# A helical minibinder against an HxlR family regulator

The binder covers a mixed surface on an HxlR family transcriptional regulator from Pseudomonadota. Helices rich in polar and basic side chains lie beside a pair of strands, which are joined by a largely nonpolar, proline-rich loop.

Target sequence: MTPSHNRQGPNCTAFTRELLSRVGDKWSILIVAHLAEGPMRFNTLKRTIGQISQRMLTLTLKSLEKDGLVSRTMFPTIPPRVDYELTPLGHTLMGPVMGLINWSHEHQDEVETARRGDVERAGTSDRDRGVVRT

Starting binder, 70 residues with four helices: PDEFEEWQEKIEEKGISWDEFSDRVEELLAKRRRGELTPAERRELERLMRLMYEVMPEYMREYREAERRQ

In silico complex, binder last:
């Protein structure tokens, strides 16, 4: 197997497709983004992400642990304190994640304009008025 | 691993999240160290400690052994 032939193209190996199906969902991305700020406890993570069920958070964290992206640390207190954090491998996802976040900030107006654009299609809209906005 | 998930599940069957359980015990233990427990809080701490021995007996035993070495 020589994955190097995929350096430039969007062609996805079977492994890449499988990995993206596991970690490319909304919950996995949000968990990674929030854990990049530091270790978090389960309920803190659930609360800061918002709208995730306890079951979904549990399953997603287990999946991320299995892929080596998240680790759980148990501190020897009573009861034990448990923190979740990104592994070094998990931190390497921050570039792609921040790229998406930055893209959304940079292109928010363009996306919103397209959504509101007259249904006559973006190609026929009067973009001079939208471009000159100050 | 699997052990923490089992402990978490048992605690949450009682209507309290693990983090809430952990925070409350820590709060009560801090009050005990300062001599500030009310009688009600002492009874609450005793109940939570008993629950921990029911849910994670081996962990509690090891914790007590480690505590004695300090």
């Amino acid at each position: 197997m020589t994955p190097s032939h995929n350096r430039q193209g969007p062609n996805c190996t079977a492994f890449t497709r499988e990995l993206l199906s596991r970690v490319g969902d909304k919950w996995s991305i949000l968990i990674v983004a929030h854990l990049a700020e530091g270790p978090m406890r389960f309920n803190t993570l659930k609360r800061t992400i918002g709208q995730i069920s306890q079951r979904m958070l549990t399953l997603t964290l287990k999946s991320l642990e299995k892929d080596g992206l998240v680790s759980r640390t148990m501190f020897p207190t009573i009861p034990p304190r448990v923190d979740y954090e990104l592994t070094p491998l998990g931190h390497t996802l921050m570039g792609p994640v921040m790229g998406l976040i930055n893209w959304s900030h940079e292109h928010q107006d363009e996306v919103e304009t397209a959504r509101r654009g007259d249904v006559e299609r973006a190609g026929t809209s009067d973009r001079d008025r939208g471009v000159v906005r100050t | 691993p699997d052990e923490f998930e089992e402990w978490q599940e048992k605690i949450e069957e009682k209507g309290i999240s693990w983090d809430e359980f952990s925070d409350r015990v820590e709060e009560l233990l801090a009050k005990r160290r300062r001599g500030e427990l009310t009688p009600a809080e002492r009874r609450e701490l005793e109940r939570l400690m008993r629950l921990m021995y029911e849910v994670m007996p081996e962990y509690m035993r090891e914790y007590r052994e480690a505590e004695r070495r300090q």

At the outset, binder helix 1 lies against target M74 and V82 on the strands and reaches target Q54 and K62. Helix 2 meets target R41 and N43, and joins helices 3 and 4 around the target loop from P76 to P80.

Every structure here is a prediction, and every effect on binding is computed from those models rather than measured. Each mutant is made from and compared with the running best, initially the starting design.

## Y59->W

Y59->W, in binder helix 4, greatly reduces predicted binding. The tyrosine rests against target T77 and P80 and hydrogen-bonds to the T77 backbone, whereas the mutant cannot be placed reliably. Tryptophan is larger and lacks the hydroxyl, so it probably cannot reproduce that fit.

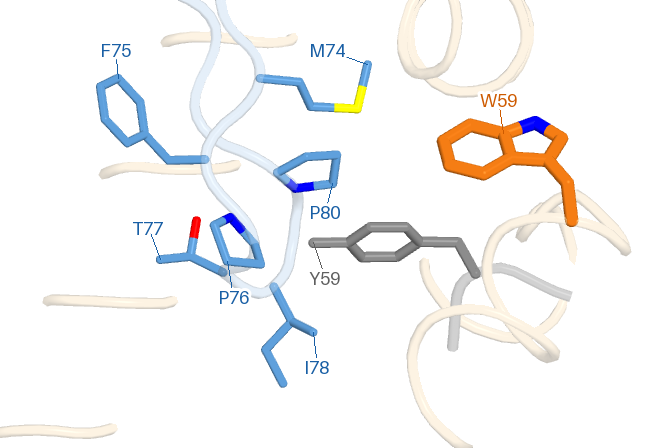
Y59->W laid onto the earlier pose, with the old side chain gray, the new one orange and target residues, including T77 and P80, blue. The close-ups each come from a single predicted structure, whose polar contacts are dashed; the discussion ignores those that don't recur across predictions.

## P39->E

Predicted binding is essentially unchanged by P39->E in binder helix 3. Neither residue makes a lasting contact with the target, which plausibly explains why so different a side chain is tolerated. The substitution is not kept.

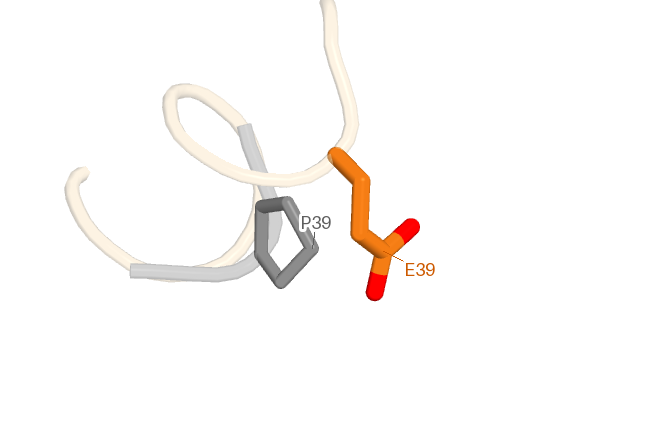
P39->E, with no target residue near enough to be drawn.

## Y63->F

With Y63->F in binder helix 4, predicted affinity decreases. The tyrosine lies along target P76, T77 and I78, and the mutant's position on the target is uncertain. Only the hydroxyl is removed, which suggests that it matters, although no hydrogen bond is seen that would explain why.

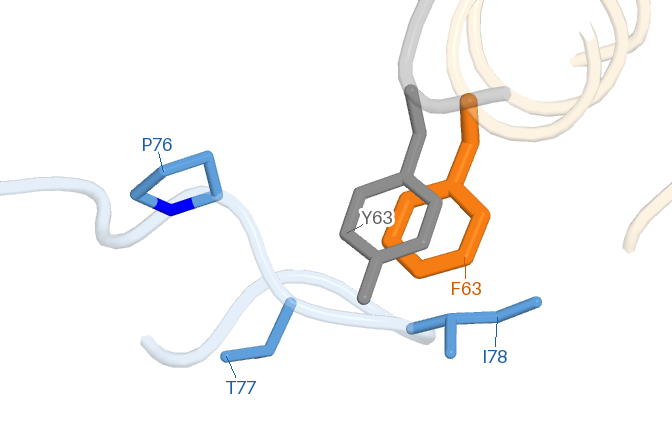
Y63->F beside target P76, T77 and I78.

## F4->P

F4->P, early in binder helix 1, reduces predicted binding. The phenylalanine covers target R72, M74 and V82 on the strands, and no dependable complex emerges without it. Proline offers much less nonpolar surface and may also disturb the start of the helix.

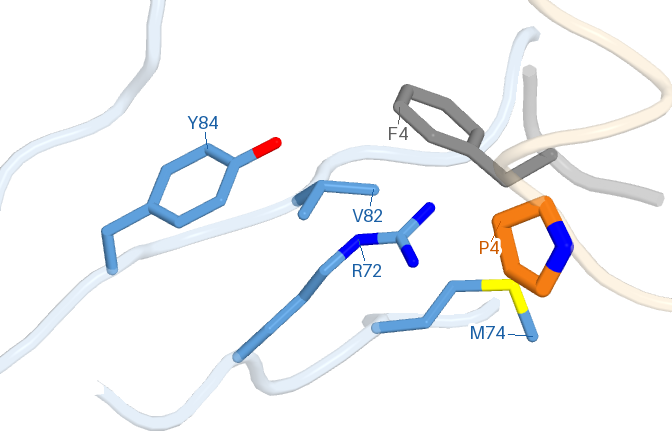
F4->P near target R72, M74, V82 and Y84.

## M52->K

Predicted affinity falls with M52->K in binder helix 3. Methionine sits against target I78 and P79, while the lysine mutant has no well-defined placement. Both side chains are long and flexible, so the likely cost is bringing a charge against a nonpolar patch.

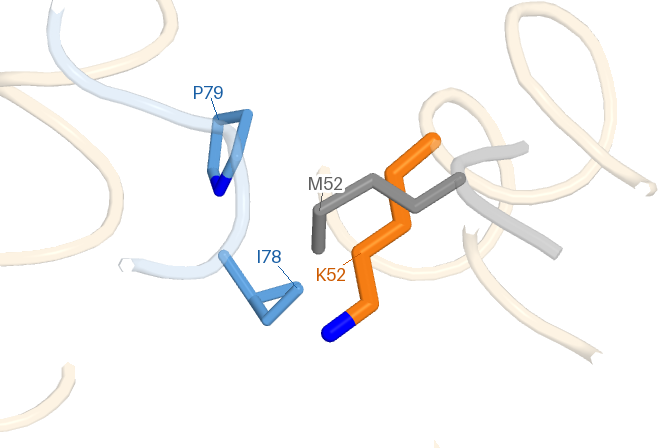
M52->K next to target I78 and P79.

## L29->M

L29->M, in binder helix 2, leaves predicted binding about the same and is not carried forward. Leucine touches target I78, and methionine fails to hold that contact. This part of the enclosure around the isoleucine therefore seems to contribute little.

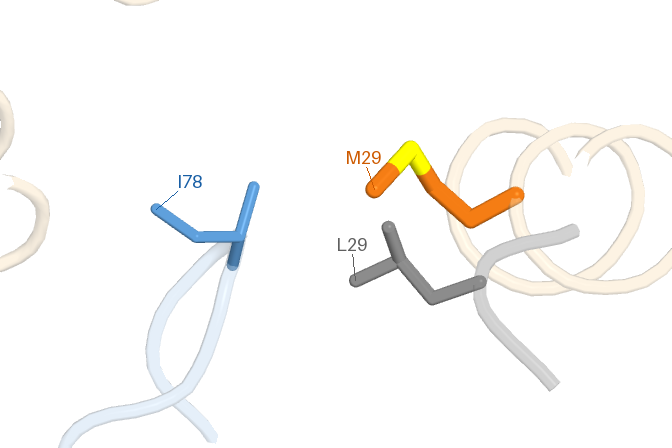
L29->M with target I78.

## Y63->E

Y63->E in binder helix 4 causes a large decrease in predicted affinity. The ring that lay along target P76, T77 and I78 is gone, and the bound arrangement becomes uncertain. Glutamate fares worse than phenylalanine, suggesting that this stretch of loop prefers a broad aromatic face to a carboxylate.

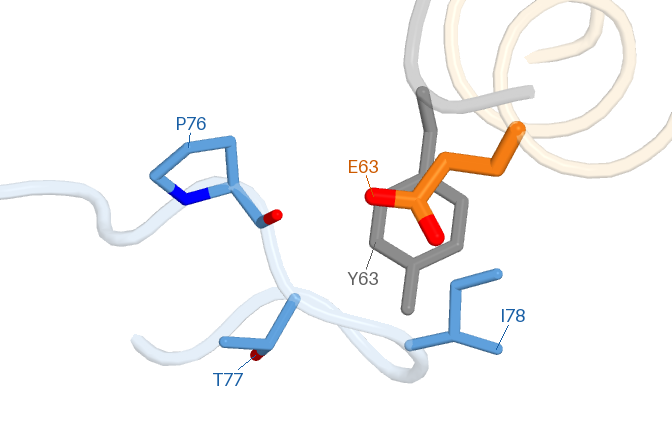
Y63->E alongside target P76, T77 and I78.

## F4->Y

Predicted binding holds steady with F4->Y in binder helix 1. The ring keeps target V82 but exchanges R72 and M74 for P80 and R81. Elsewhere, binder V25 and M56 gain contacts with the target loop, while polar links to target K62, Q54 and N43 disappear. The gains and losses may cancel, and phenylalanine is retained.

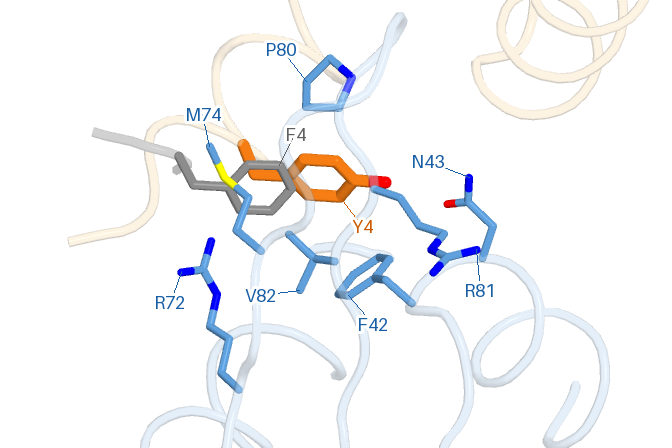
F4->Y among target R72, M74, P80, R81 and V82.

## S22->R

S22->R, in binder helix 2, lowers predicted affinity. Serine only grazes target R41, P79 and P80, yet the mutant finds no reliable placement. Arginine may be too long for the space, and it would bring positive charge close to target R41.

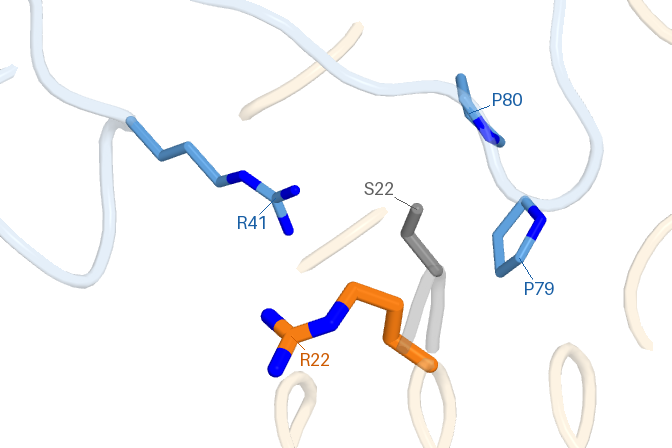
S22->R near target R41, P79 and P80.

## S22->F

At the same binder position, S22->F sharply reduces predicted binding. Serine's light contacts with target R41, P79 and P80 again give way to an uncertain complex. Since both a charged and a neutral large residue do harm, crowding is the likely common cause, with the rigid ring perhaps harder to accommodate.

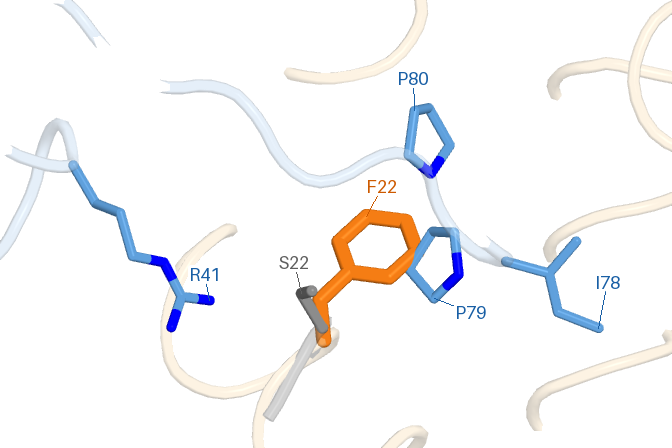
S22->F laid onto the earlier pose, with target R41, I78, P79 and P80.

## Q8->E

Predicted binding is reduced by Q8->E in binder helix 1. Glutamine brushes target F42, whereas glutamate holds no steady contact. The binder loses hydrogen bonds to target Q54 and N43, though it gains a contact with target I78 and a salt bridge to R41. A carboxylate may be less welcome than a neutral amide beside the aromatic ring.

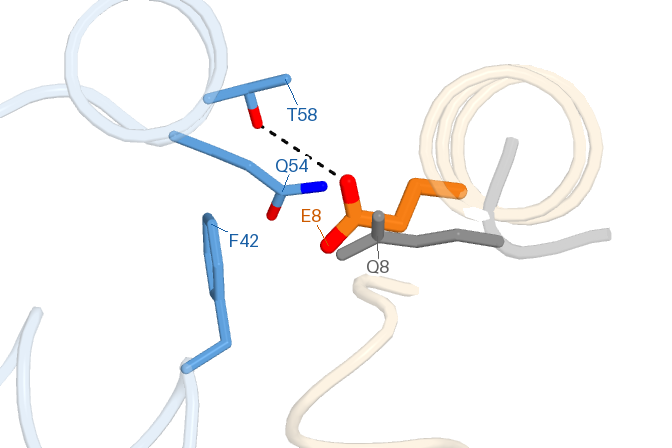
Q8->E with target F42, Q54 and T58.

## Y59->S

Predicted affinity drops steeply with Y59->S in binder helix 4, and the mutant cannot be positioned with confidence. Serine keeps a hydroxyl but is probably too short to reach the target T77 backbone or cover P80. Taken with the tryptophan result, this suggests that the site depends on tyrosine's particular combination of ring and hydroxyl.

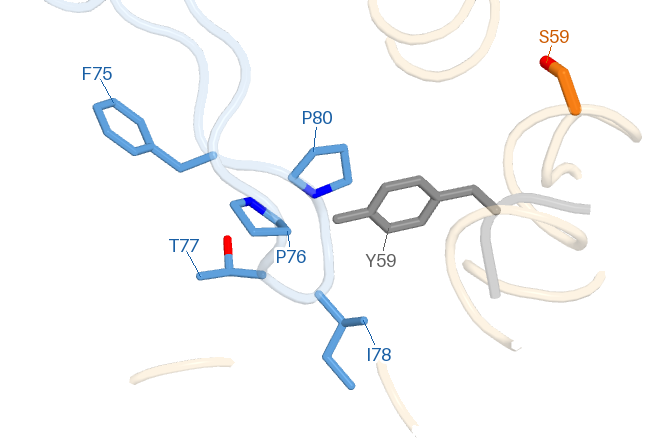
Y59->S laid onto the earlier pose, near target F75, P76, T77 and P80.

## E12->N

E12->N, in binder helix 1, improves predicted binding. Asparagine hydrogen-bonds to target Q54 just as glutamate does, so the contact changes lie elsewhere. Binder D19 gains hydrogen bonds with target N43 and T44, and binder M56 meets target P80, while binder S17 loses its bond to N43. The shorter side chain may let the binder settle more favorably. This mutant becomes the running best.

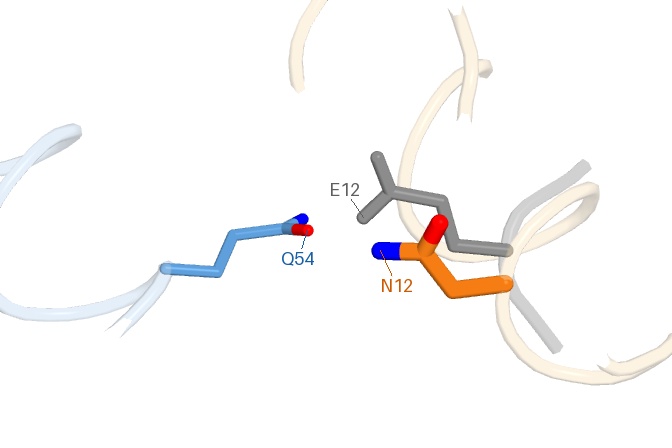
E12->N beside target Q54.

## D19->N

Predicted affinity increases when D19->N is added in binder helix 2. Aspartate forms a salt bridge with target R41 and hydrogen bonds with N43 and T44. Asparagine gives up R41 and T44 but stays against N43, bonded to its backbone.

Farther away, binder F4 gains target F42, and binder Q8 engages target Q54 and T58. Binder W18 and F21 lose contact with target P79, and W18 also loses its hydrogen bond to the target P80 backbone. The benefit may thus come from a reseating of helix 1 that outweighs these losses. The running best now carries both E12->N and D19->N.

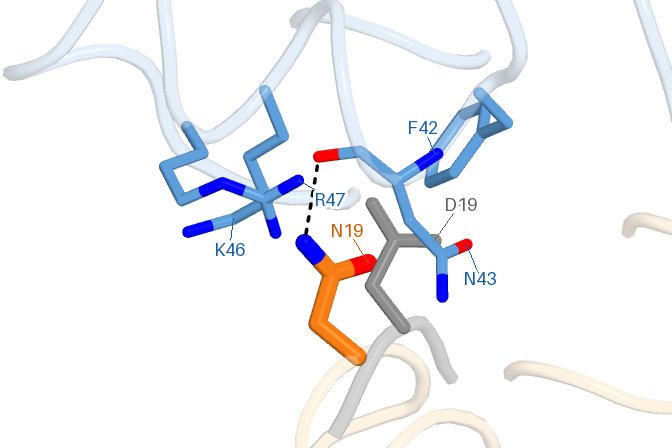
D19->N with the old binder laid onto the new pose, near target F42, N43, K46 and R47.

## E26->D

E26->D, in binder helix 2, makes no appreciable difference to predicted binding. Aspartate preserves the salt bridge with target R41 but loses glutamate's contact with target P79, which appears dispensable. Glutamate stays in the running best.

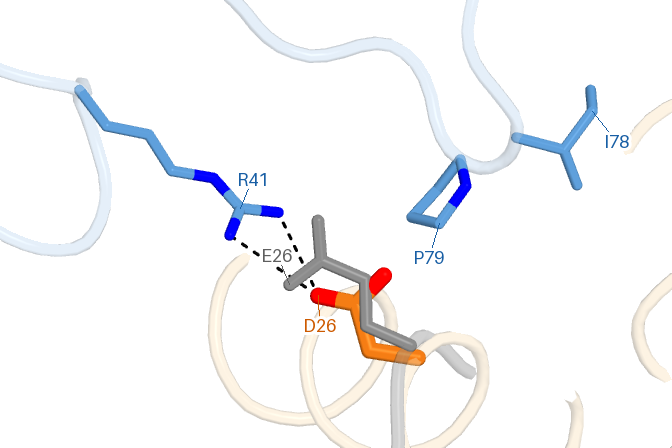
E26->D near target R41, I78 and P79.

## Q8->S

With Q8->S in binder helix 1, predicted binding is reduced. In the running best, glutamine lies against target F42 and Q54 and hydrogen-bonds to T58. Serine offers only a bond from its backbone to Q54. Binder E5 also loses contact with target T58, and binder E9 its salt bridge with target R55. Serine is probably too small to fill the site.

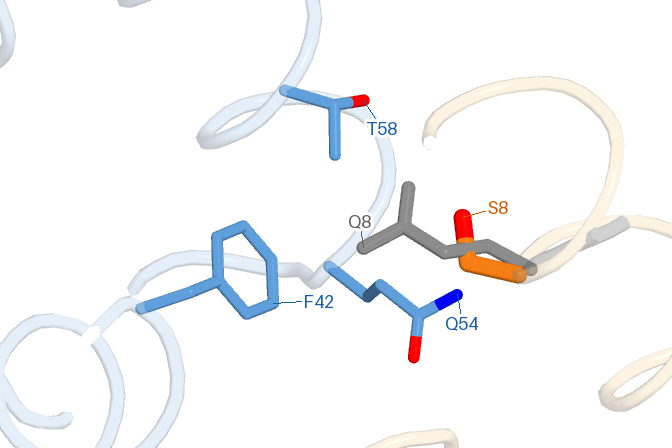
Q8->S beside target F42, Q54 and T58.

## N12->D

Predicted affinity stays level with N12->D in binder helix 1, although the hydrogen bond to target Q54 fades to a glancing contact. The earlier advantage over glutamate may therefore owe more to shorter length than to that bond or to neutrality. Asparagine is kept.

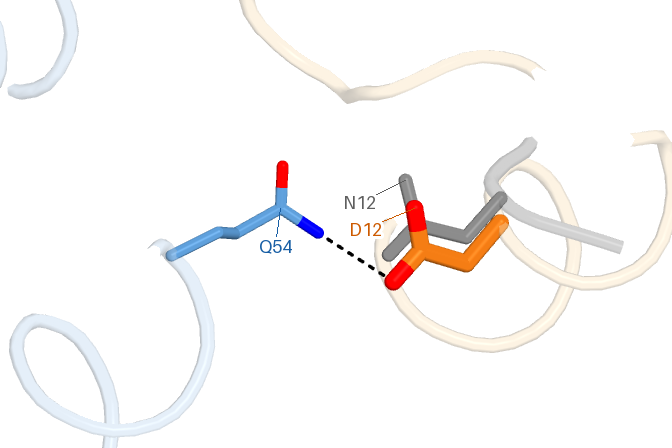
N12->D next to target Q54.

## Q8->M

Q8->M leaves predicted binding effectively unchanged and is not adopted. Methionine preserves the contacts of binder helix 1 with target F42 and Q54, without the hydrogen bond to T58. The links from binder E9 to target R55 and from binder D23 to target N43 also lapse. Filling the space with a neutral chain seems to matter more than these polar interactions.

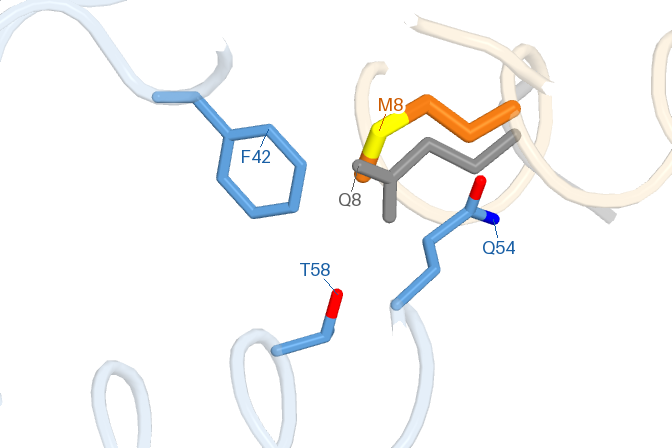
Q8->M among target F42, Q54 and T58.

## Q8->R

Q8->R, again in binder helix 1, greatly decreases predicted affinity. Arginine still touches target F42 and hydrogen-bonds to T58, but it loses Q54. Binder W18 lets go of target F42 and Q54 and meets P79, binder F4 gains target P80, and binder E9 loses target R55. That salt bridge is also absent in the methionine mutant, so a likelier cause is arginine's bulk, or its positive charge near an already basic surface.

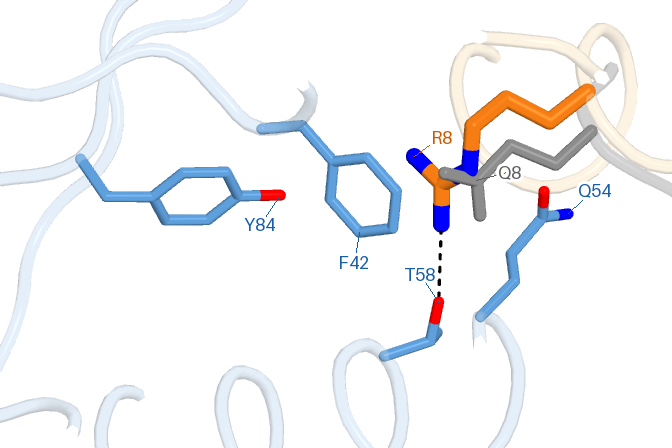
Q8->R with target F42, Q54, T58 and Y84.

## The final design and what the target favors

The best design overall carries E12->N and D19->N. Its predicted binding is greatly improved over the start, and its interface is modelled with confidence.

Final sequence: PDEFEEWQEKINEKGISWNEFSDRVEELLAKRRRGELTPAERRELERLMRLMYEVMPEYMREYREAERRQ

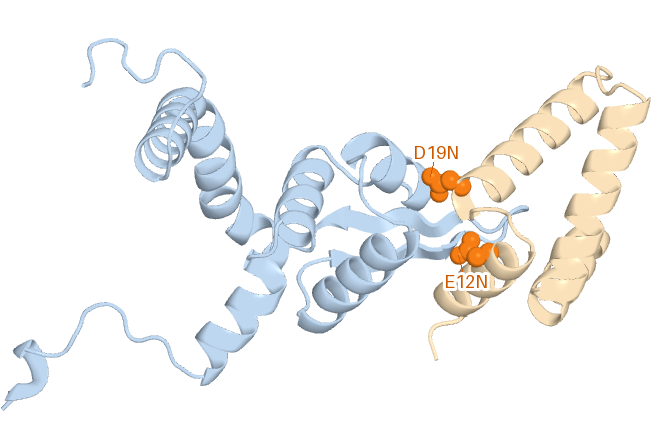
The whole final complex, with the target pale blue, the binder pale orange and the side chains from E12->N and D19->N as orange spheres.

The predictions favor a binder that wraps the target loop from P76 to P80 in aromatic and nonpolar side chains. Binder Y59 supplies both a ring and hydrogen bonding to the loop's backbone, Y63 lies along the loop, and M52 covers target I78 and P79. Beside them, binder position 22 does best with the small serine.

Toward the target's strands and helices, the predictions favor an aromatic ring at binder position 4 and a neutral, medium-length glutamine or methionine at 8, both against target F42. Binder position 12 suits a short asparagine or aspartate near target Q54, and position 19 prefers asparagine to aspartate against target N43. Either acidic residue serves at binder position 26, opposite target R41.

The changes to avoid in the binder, by the same predictions, are replacing either of those tyrosines, proline at 4, bulk at 22, lysine at 52, and a charged or very short side chain at 8.